Client: The target is a tetratricopeptide repeat group 5 domain-containing protein from Actinomycetes, possibly just one domain of it: MTDSWEAKIDDFWANADDSDPDKVLRDIRALIAECPEQDGRAYFELASAHDFLANEAQAVALYREALQLGLDAEREPQAKIQLASTLRNLGQSGEAIEILEQLESDETTGSAAQAFLALALFDSGRKSTALKVALRALAPTLPLYRRSVLGYADELPAD

The starting design is an 88-residue minibinder: MSEEERERIIEELARVAREAIRELARGHGQHRELRQRIAELLRELVEAIRSGDDAAARELAEELARALRRVGEFFVRRLEEIIERLRA

Structure prediction before any mutation:
């Protein structure tokens, strides 16, 4: 383990038990007090702990704070995807769509942004657009039929 | 291999295990025993690598691959790429 605080966060996630939510929150809050950095990483971990416990409204607020304070290149797309997914769970699909439309595929998260975008579009009633997004994310993974799938996706009706 | 290269490989292994543990925590179900097993295997593998115990490192990497397969093949592929560099 290369960073003492990061190693403690890793141990926390290895052992977190959602059947004991008070302990989860006590443990993560103690670790946050020890965070050596001033960026948003402590807020990101706290948001993720609330998300783990299904405390979606709390998680949303904390993800926003984490992003406002600034996150490294690996955490930032994860925070945005997790924020959007949590907003969707709260029925706020419009904001989830806005966040996810701005995200691109990357090595860490792959096409997760597009997958969650399709889910948010589906919840908002834009089912044809949702399918189009999902098929466009899927097509590059196909060794054959890539062009056919993209072509048929383009032919789907407008919502 | 240099001490710097060994520690970089260890850091990359820790990153793969961390990502797998977090992926399990995002899903339905608790998966706590699997998360704990992955963390334990990583600690043992790191110790074997630092001590130069190649036989133990090989066995532990295979056990970690089996645990990671229960999370997803993506994690197994990343582990195997890192382990190949350890042998180089």

How does it sit?

Consultant: Its first two helices lie against the target around Trp13, Ala14 and Phe52, with binder arginines reaching nearby acidic residues. All structures and outcomes here are computed predictions, unverified by measurement. Each round is compared with the parent, the best design so far.

Client: Binder Arg32, in helix 2, packs against target Asn15 and Asp17, forming a salt bridge with the latter. How would you categorise leucine in its place?

Consultant: Affinity-enhancing, by prediction, so this becomes the parent. Leucine touches both residues without the salt bridge, suggesting that packing suffices here.

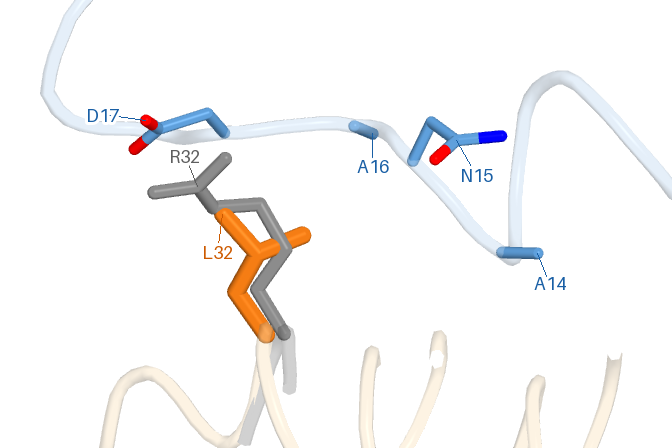
Leucine in place of Arg32 near target Asn15 and Asp17, with the old side chain gray, the new orange and target residues blue. In every panel, a dashed line is a polar contact in that particular model; the description keeps to bonds found in a majority of the models.

Client: Binder Arg35, in helix 2, hydrogen-bonds to the target backbone at Trp13 and Ala16 and rests on Ala14. Should methionine in its place bind worse?

Consultant: Yes, far worse in the prediction. No reliable placement emerges, probably because methionine cannot donate those hydrogen bonds.

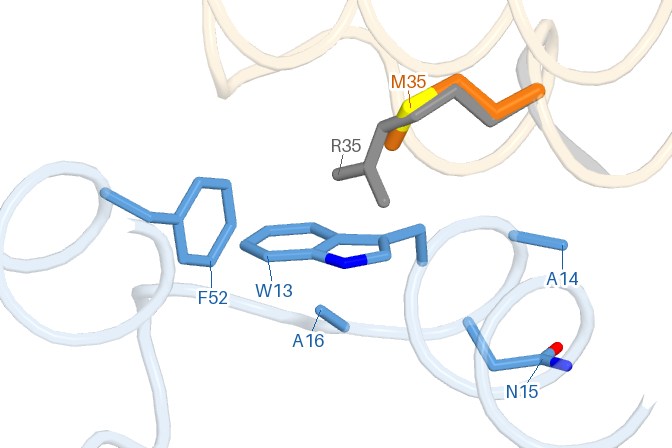
Methionine in place of Arg35, overlaid on the parent's pose near target Trp13 and Ala16.

Client: Binder Ile21, in helix 1, nestles against target Trp13 and Ala14. Does tyrosine in its place favour complex formation?

Consultant: Formation is predicted to be strongly disfavoured. Tyrosine keeps both contacts and adds target Asp10, so contacts alone don't explain it; the ring may fit poorly.

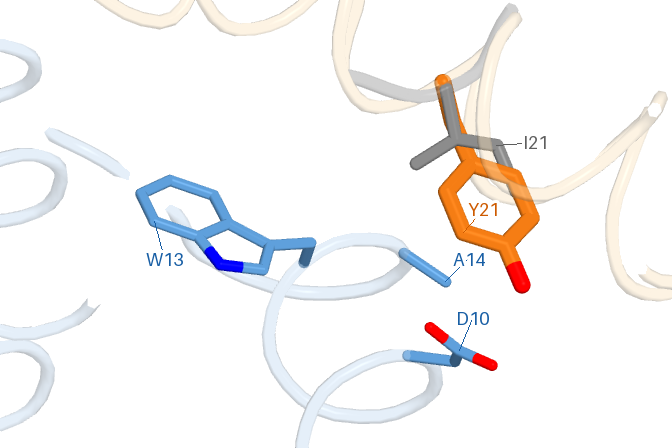
Tyrosine in place of Ile21 near target Asp10, Trp13 and Ala14.

Client: How would you categorise alanine in place of Leu32 plus methionine in place of Arg35, the residues meeting target Asn15 and Asp17 and the nearby backbone?

Consultant: Strongly affinity-reducing, as modelled, with no dependable pose. Methionine alone does that, so we learn little about alanine.

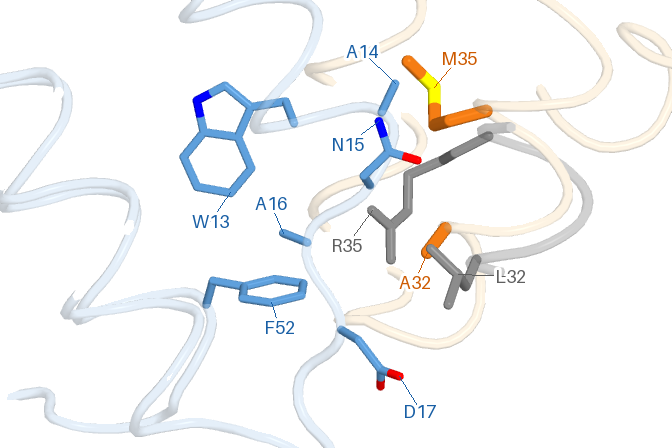
Alanine in place of Leu32 and methionine in place of Arg35, overlaid on the parent's pose along target Trp13 to Asp17.

Client: In helix 1, Arg22 touches target Trp13 and pairs with Glu45, while Arg26 hydrogen-bonds to target Gln78 and Gln82. Should serine in place of Arg22 with glutamate in place of Arg26 bind worse?

Consultant: Yes, much worse, we expect. Neither holds a lasting contact, though binder Gln36 gains packing on target Asn15. Lost reach and positive charge may both matter, but the mutations can't be separated.

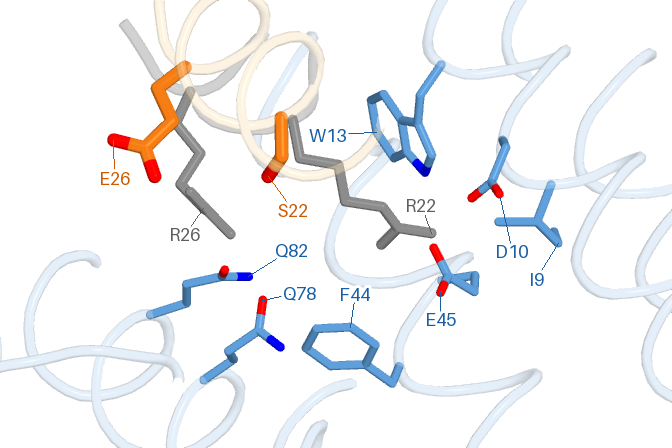
Serine in place of Arg22 and glutamate in place of Arg26 near target Trp13, Glu45, Gln78 and Gln82.

Client: Arg15, in helix 1, pairs with target Glu74, and Leu32 touches target Asn15 and Asp17. Is formation favoured by lysine in place of Arg15 with arginine in place of Leu32?

Consultant: Formation is predicted to be about unchanged, and the parent stays. Lysine keeps the Glu74 salt bridge, and arginine regains the one with Asp17. Either positive side chain may serve at 15, though opposing effects could be cancelling.

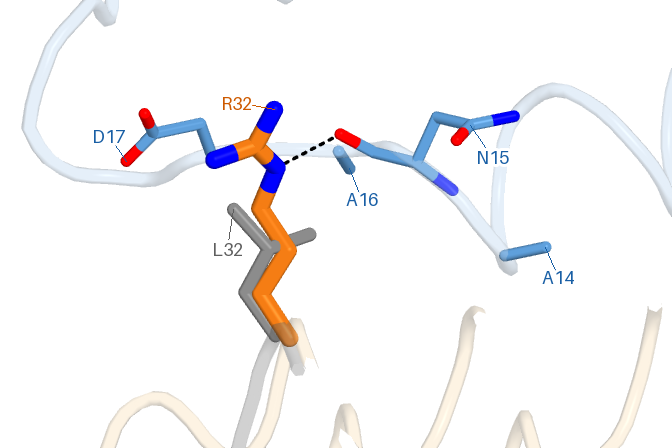
Arginine in place of Leu32 near target Asn15 and Asp17.

Client: Ile21 sits on target Trp13 and Ala14, and Arg22 on target Trp13 and Glu45. How would you categorise leucine in place of Ile21 with tyrosine in place of Arg22?

Consultant: Sharply affinity-reducing, by prediction, and the binder's position becomes uncertain. Altered packing, the missing salt bridge or both could be responsible.

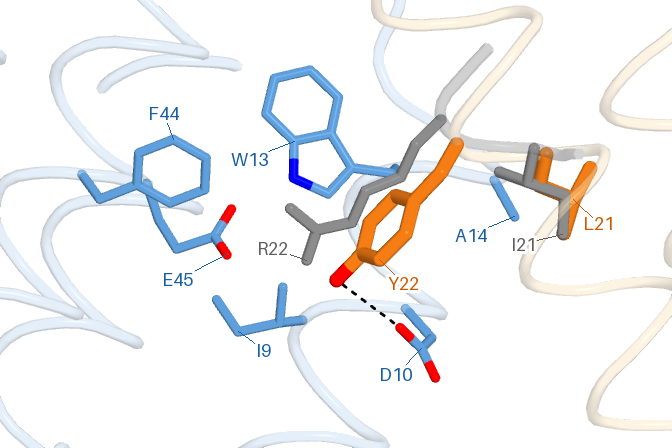
Leucine in place of Ile21 and tyrosine in place of Arg22 near target Trp13, Ala14 and Glu45.

Client: Should aspartate in place of Arg35, which bonds to the target backbone, bind worse?

Consultant: Yes, far worse as modelled, with no settled pose. A short, negative side chain presumably cannot satisfy backbone carbonyl oxygens.

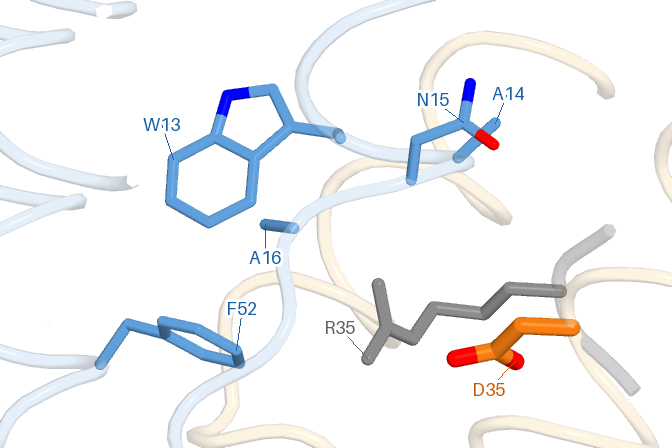
Aspartate in place of Arg35, overlaid on the parent's pose near target Trp13 and Ala16.

Client: Ala25, in helix 1, lies against target Trp13 and Phe52. Does glutamate in its place favour the complex?

Consultant: The prediction strongly disfavours it, giving no convincing arrangement. A longer, charged side chain probably fits badly against those aromatic rings.

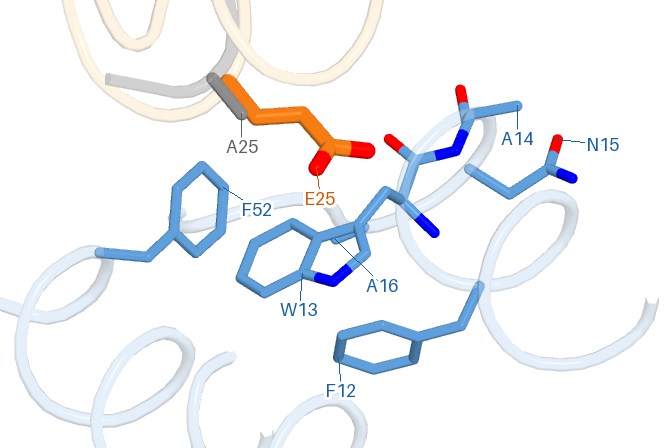
Glutamate in place of Ala25, overlaid on the parent's pose near target Trp13 and Phe52.

Client: How would you categorise histidine in place of Arg35, the partner of the target's Trp13 and Ala16 backbone?

Consultant: Strongly affinity-reducing in the model, which cannot place the binder reliably. Histidine can donate hydrogen bonds, but probably lacks arginine's reach and geometry.

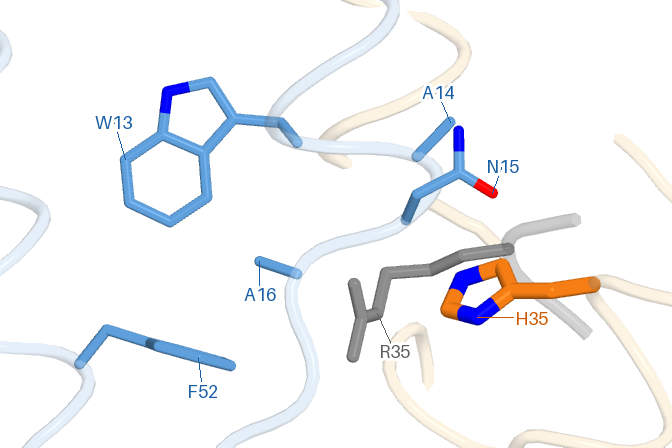
Histidine in place of Arg35, overlaid on the parent's pose near target Trp13 and Ala16.

Client: Should alanine in place of Ile21, on target Trp13 and Ala14, bind worse?

Consultant: Yes, much worse by prediction, without a well-defined pose. Since tyrosine also fares badly, this spot seems to need a medium-sized hydrophobic side chain.

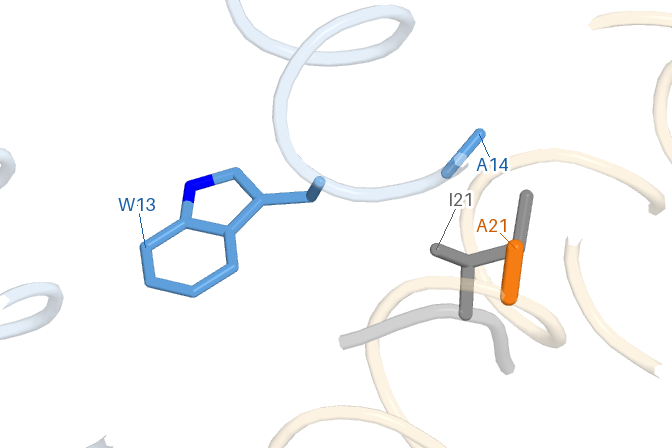
Alanine in place of Ile21 near target Trp13 and Ala14.

Client: Gln36, in helix 2, hydrogen-bonds to target Asn15. Is formation favoured by asparagine in its place?

Consultant: Disfavoured, as computed. Asparagine only grazes target Ala14 and Asn15, its amide apparently falling short of the hydrogen bond.

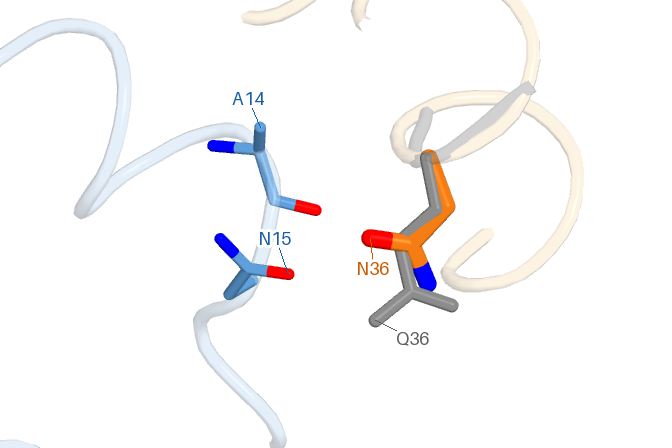
Asparagine in place of Gln36 near target Ala14 and Asn15.

Client: How would you categorise histidine in place of Arg22, which contacts target Trp13 and Glu45?

Consultant: Affinity-reducing, we expect. Histidine still touches Trp13 but loses the Glu45 salt bridge, suggesting that a long, positive side chain matters.

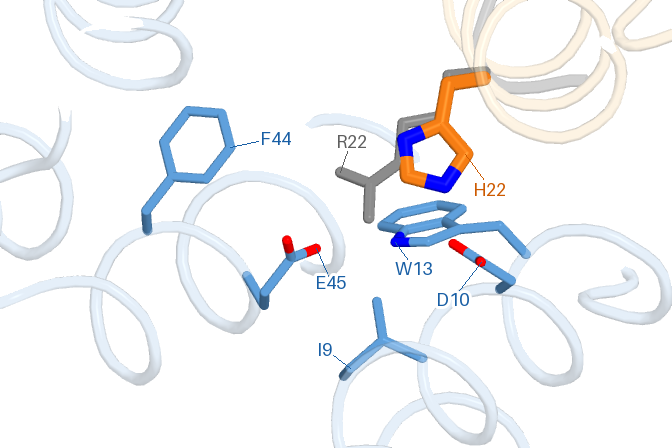
Histidine in place of Arg22 near target Trp13 and Glu45.

Client: Leu32 rests on target Asn15 and Asp17, and Gln36 bonds to that Asn15. Should phenylalanine in place of both bind worse?

Consultant: Yes, far worse in the prediction. Phe32 adds target Ala16, but Phe36 merely brushes target Ala14 and Asn15. Binder His28 gains target Ala54 and Glu56, while Arg15 loses its salt bridge and Arg35 its packing. The rings may shift the binder, though neither can be singled out.

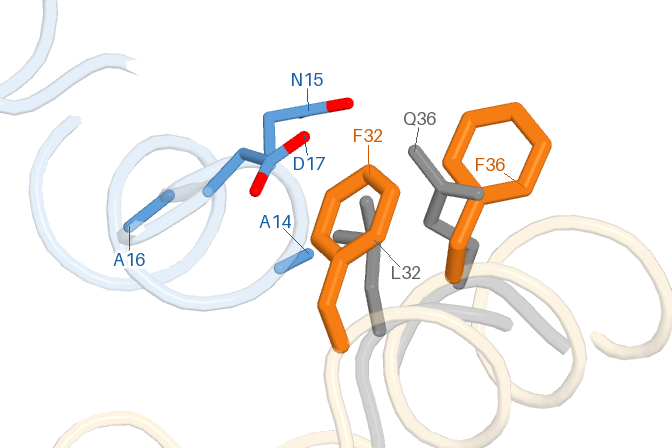
Phenylalanine in place of Leu32 and Gln36 along target Ala14 to Asp17.

Client: Ala39, in helix 2, hardly reaches target Ala14. Does histidine in its place favour formation?

Consultant: Favoured, by prediction, and it becomes the parent. Histidine packs against Ala14 and hydrogen-bonds to target Asp11, plausibly filling unused space. Binder Gln30 also meets target Phe52, while Arg26 loses its bond to target Gln78.

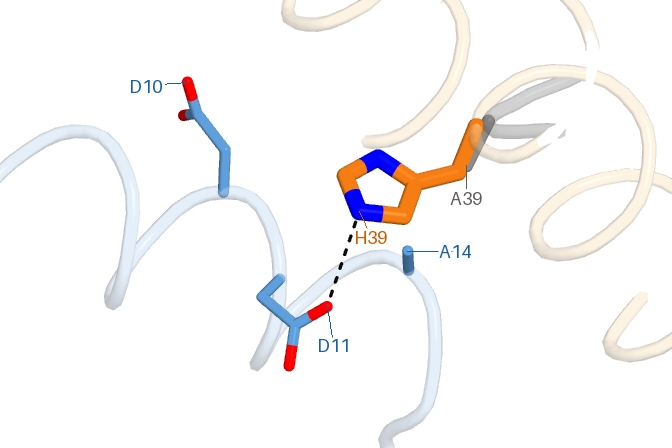
Histidine in place of Ala39 near target Asp11 and Ala14.

Client: In helix 1, Glu19 sits near the like-charged target Glu74, and Arg26 now just skims target Gln78 and Gln82. How would you categorise leucine in place of Glu19 with phenylalanine in place of Arg26?

Consultant: Affinity-enhancing, as modelled, and both carry forward. Leucine meets target Thr108, phenylalanine lies against target Trp13, Ser48, Asp51 and Phe52, and binder Arg15 gains packing on Glu74. Relieved repulsion and aromatic packing may both contribute; their shares are unknown.

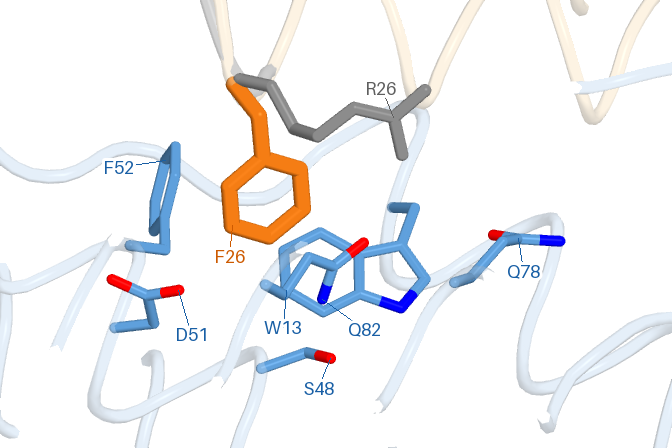
Phenylalanine in place of Arg26 near target Trp13, Ser48, Asp51 and Phe52.

Client: Ala25 now rests on target Phe52. Should lysine in its place bind worse?

Consultant: Yes, far worse, we expect, although lysine touches target Trp13 and Phe52, and binder Arg22 gains target Phe44, Gln78 and Gln82. Those contacts don't explain the loss; as with glutamate, bulk or buried charge might.

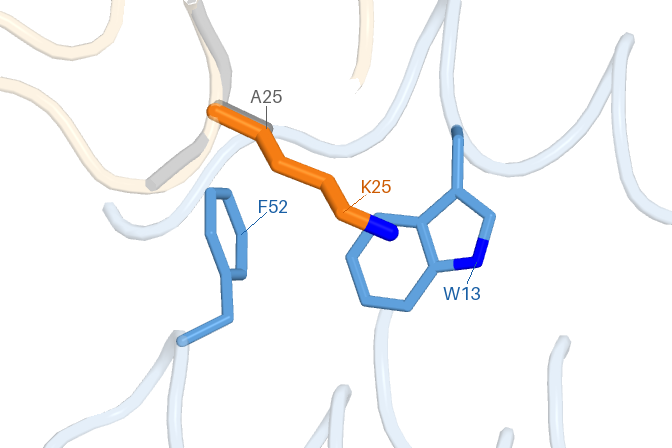
Lysine in place of Ala25 near target Trp13 and Phe52.

Client: His39 hydrogen-bonds to target Asp11 and packs against it and Ala14. Is formation favoured by lysine in its place?

Consultant: Disfavoured, by prediction. Lysine keeps the packing and forms a salt bridge with Asp11, but binder Arg43 loses its own, so the two may compete.

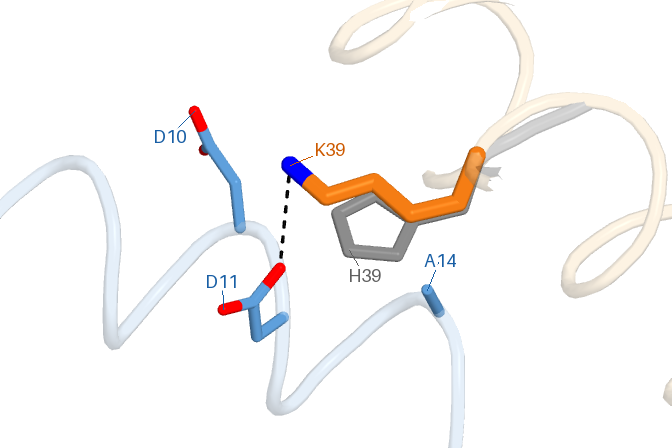
Lysine in place of His39 near target Asp11 and Ala14.

Client: Which design is best overall?

Consultant: The one carrying Leu19, Phe26, Leu32 and His39, predicted to bind far better than the start, with a confidently modelled interface: MSEEERERIIEELARVARLAIRELAFGHGQHLELRQRIHELLRELVEAIRSGDDAAARELAEELARALRRVGEFFVRRLEEIIERLRA

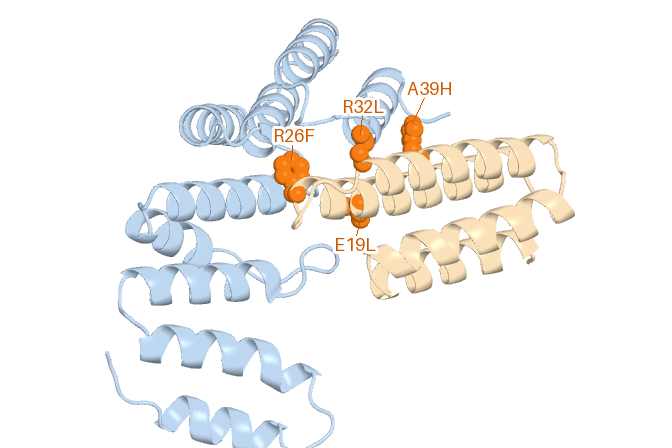
The final complex, target pale blue and binder pale orange, with side chains that differ from the start as orange spheres.

Client: What does this target want from a binder?

Consultant: The predictions favour close packing around target Trp13, Ala14 and Phe52, with isoleucine at binder position 21 and small alanine at 25. Phenylalanine at 26 extends that patch, supported jointly with leucine at 19, which removes a negative charge near target Glu74.

On helix 2, they favour arginine at 35 for the target backbone, glutamine at 36 for target Asn15, histidine at 39 for target Asp11, and leucine at 32, though less clearly. Around the edge, binder Arg15, Arg18, Arg22, Arg43 and Arg78 pair with target Glu74, Asp10, Glu45, Asp11 and Glu107 respectively; of these, only Arg22 has support from a single mutation.

The predictions argue against replacing Arg35, resizing Ile21, shortening Arg22 or Gln36, and putting long charged side chains at 25. Even on this acidic surface, added positive charge is not automatically favoured.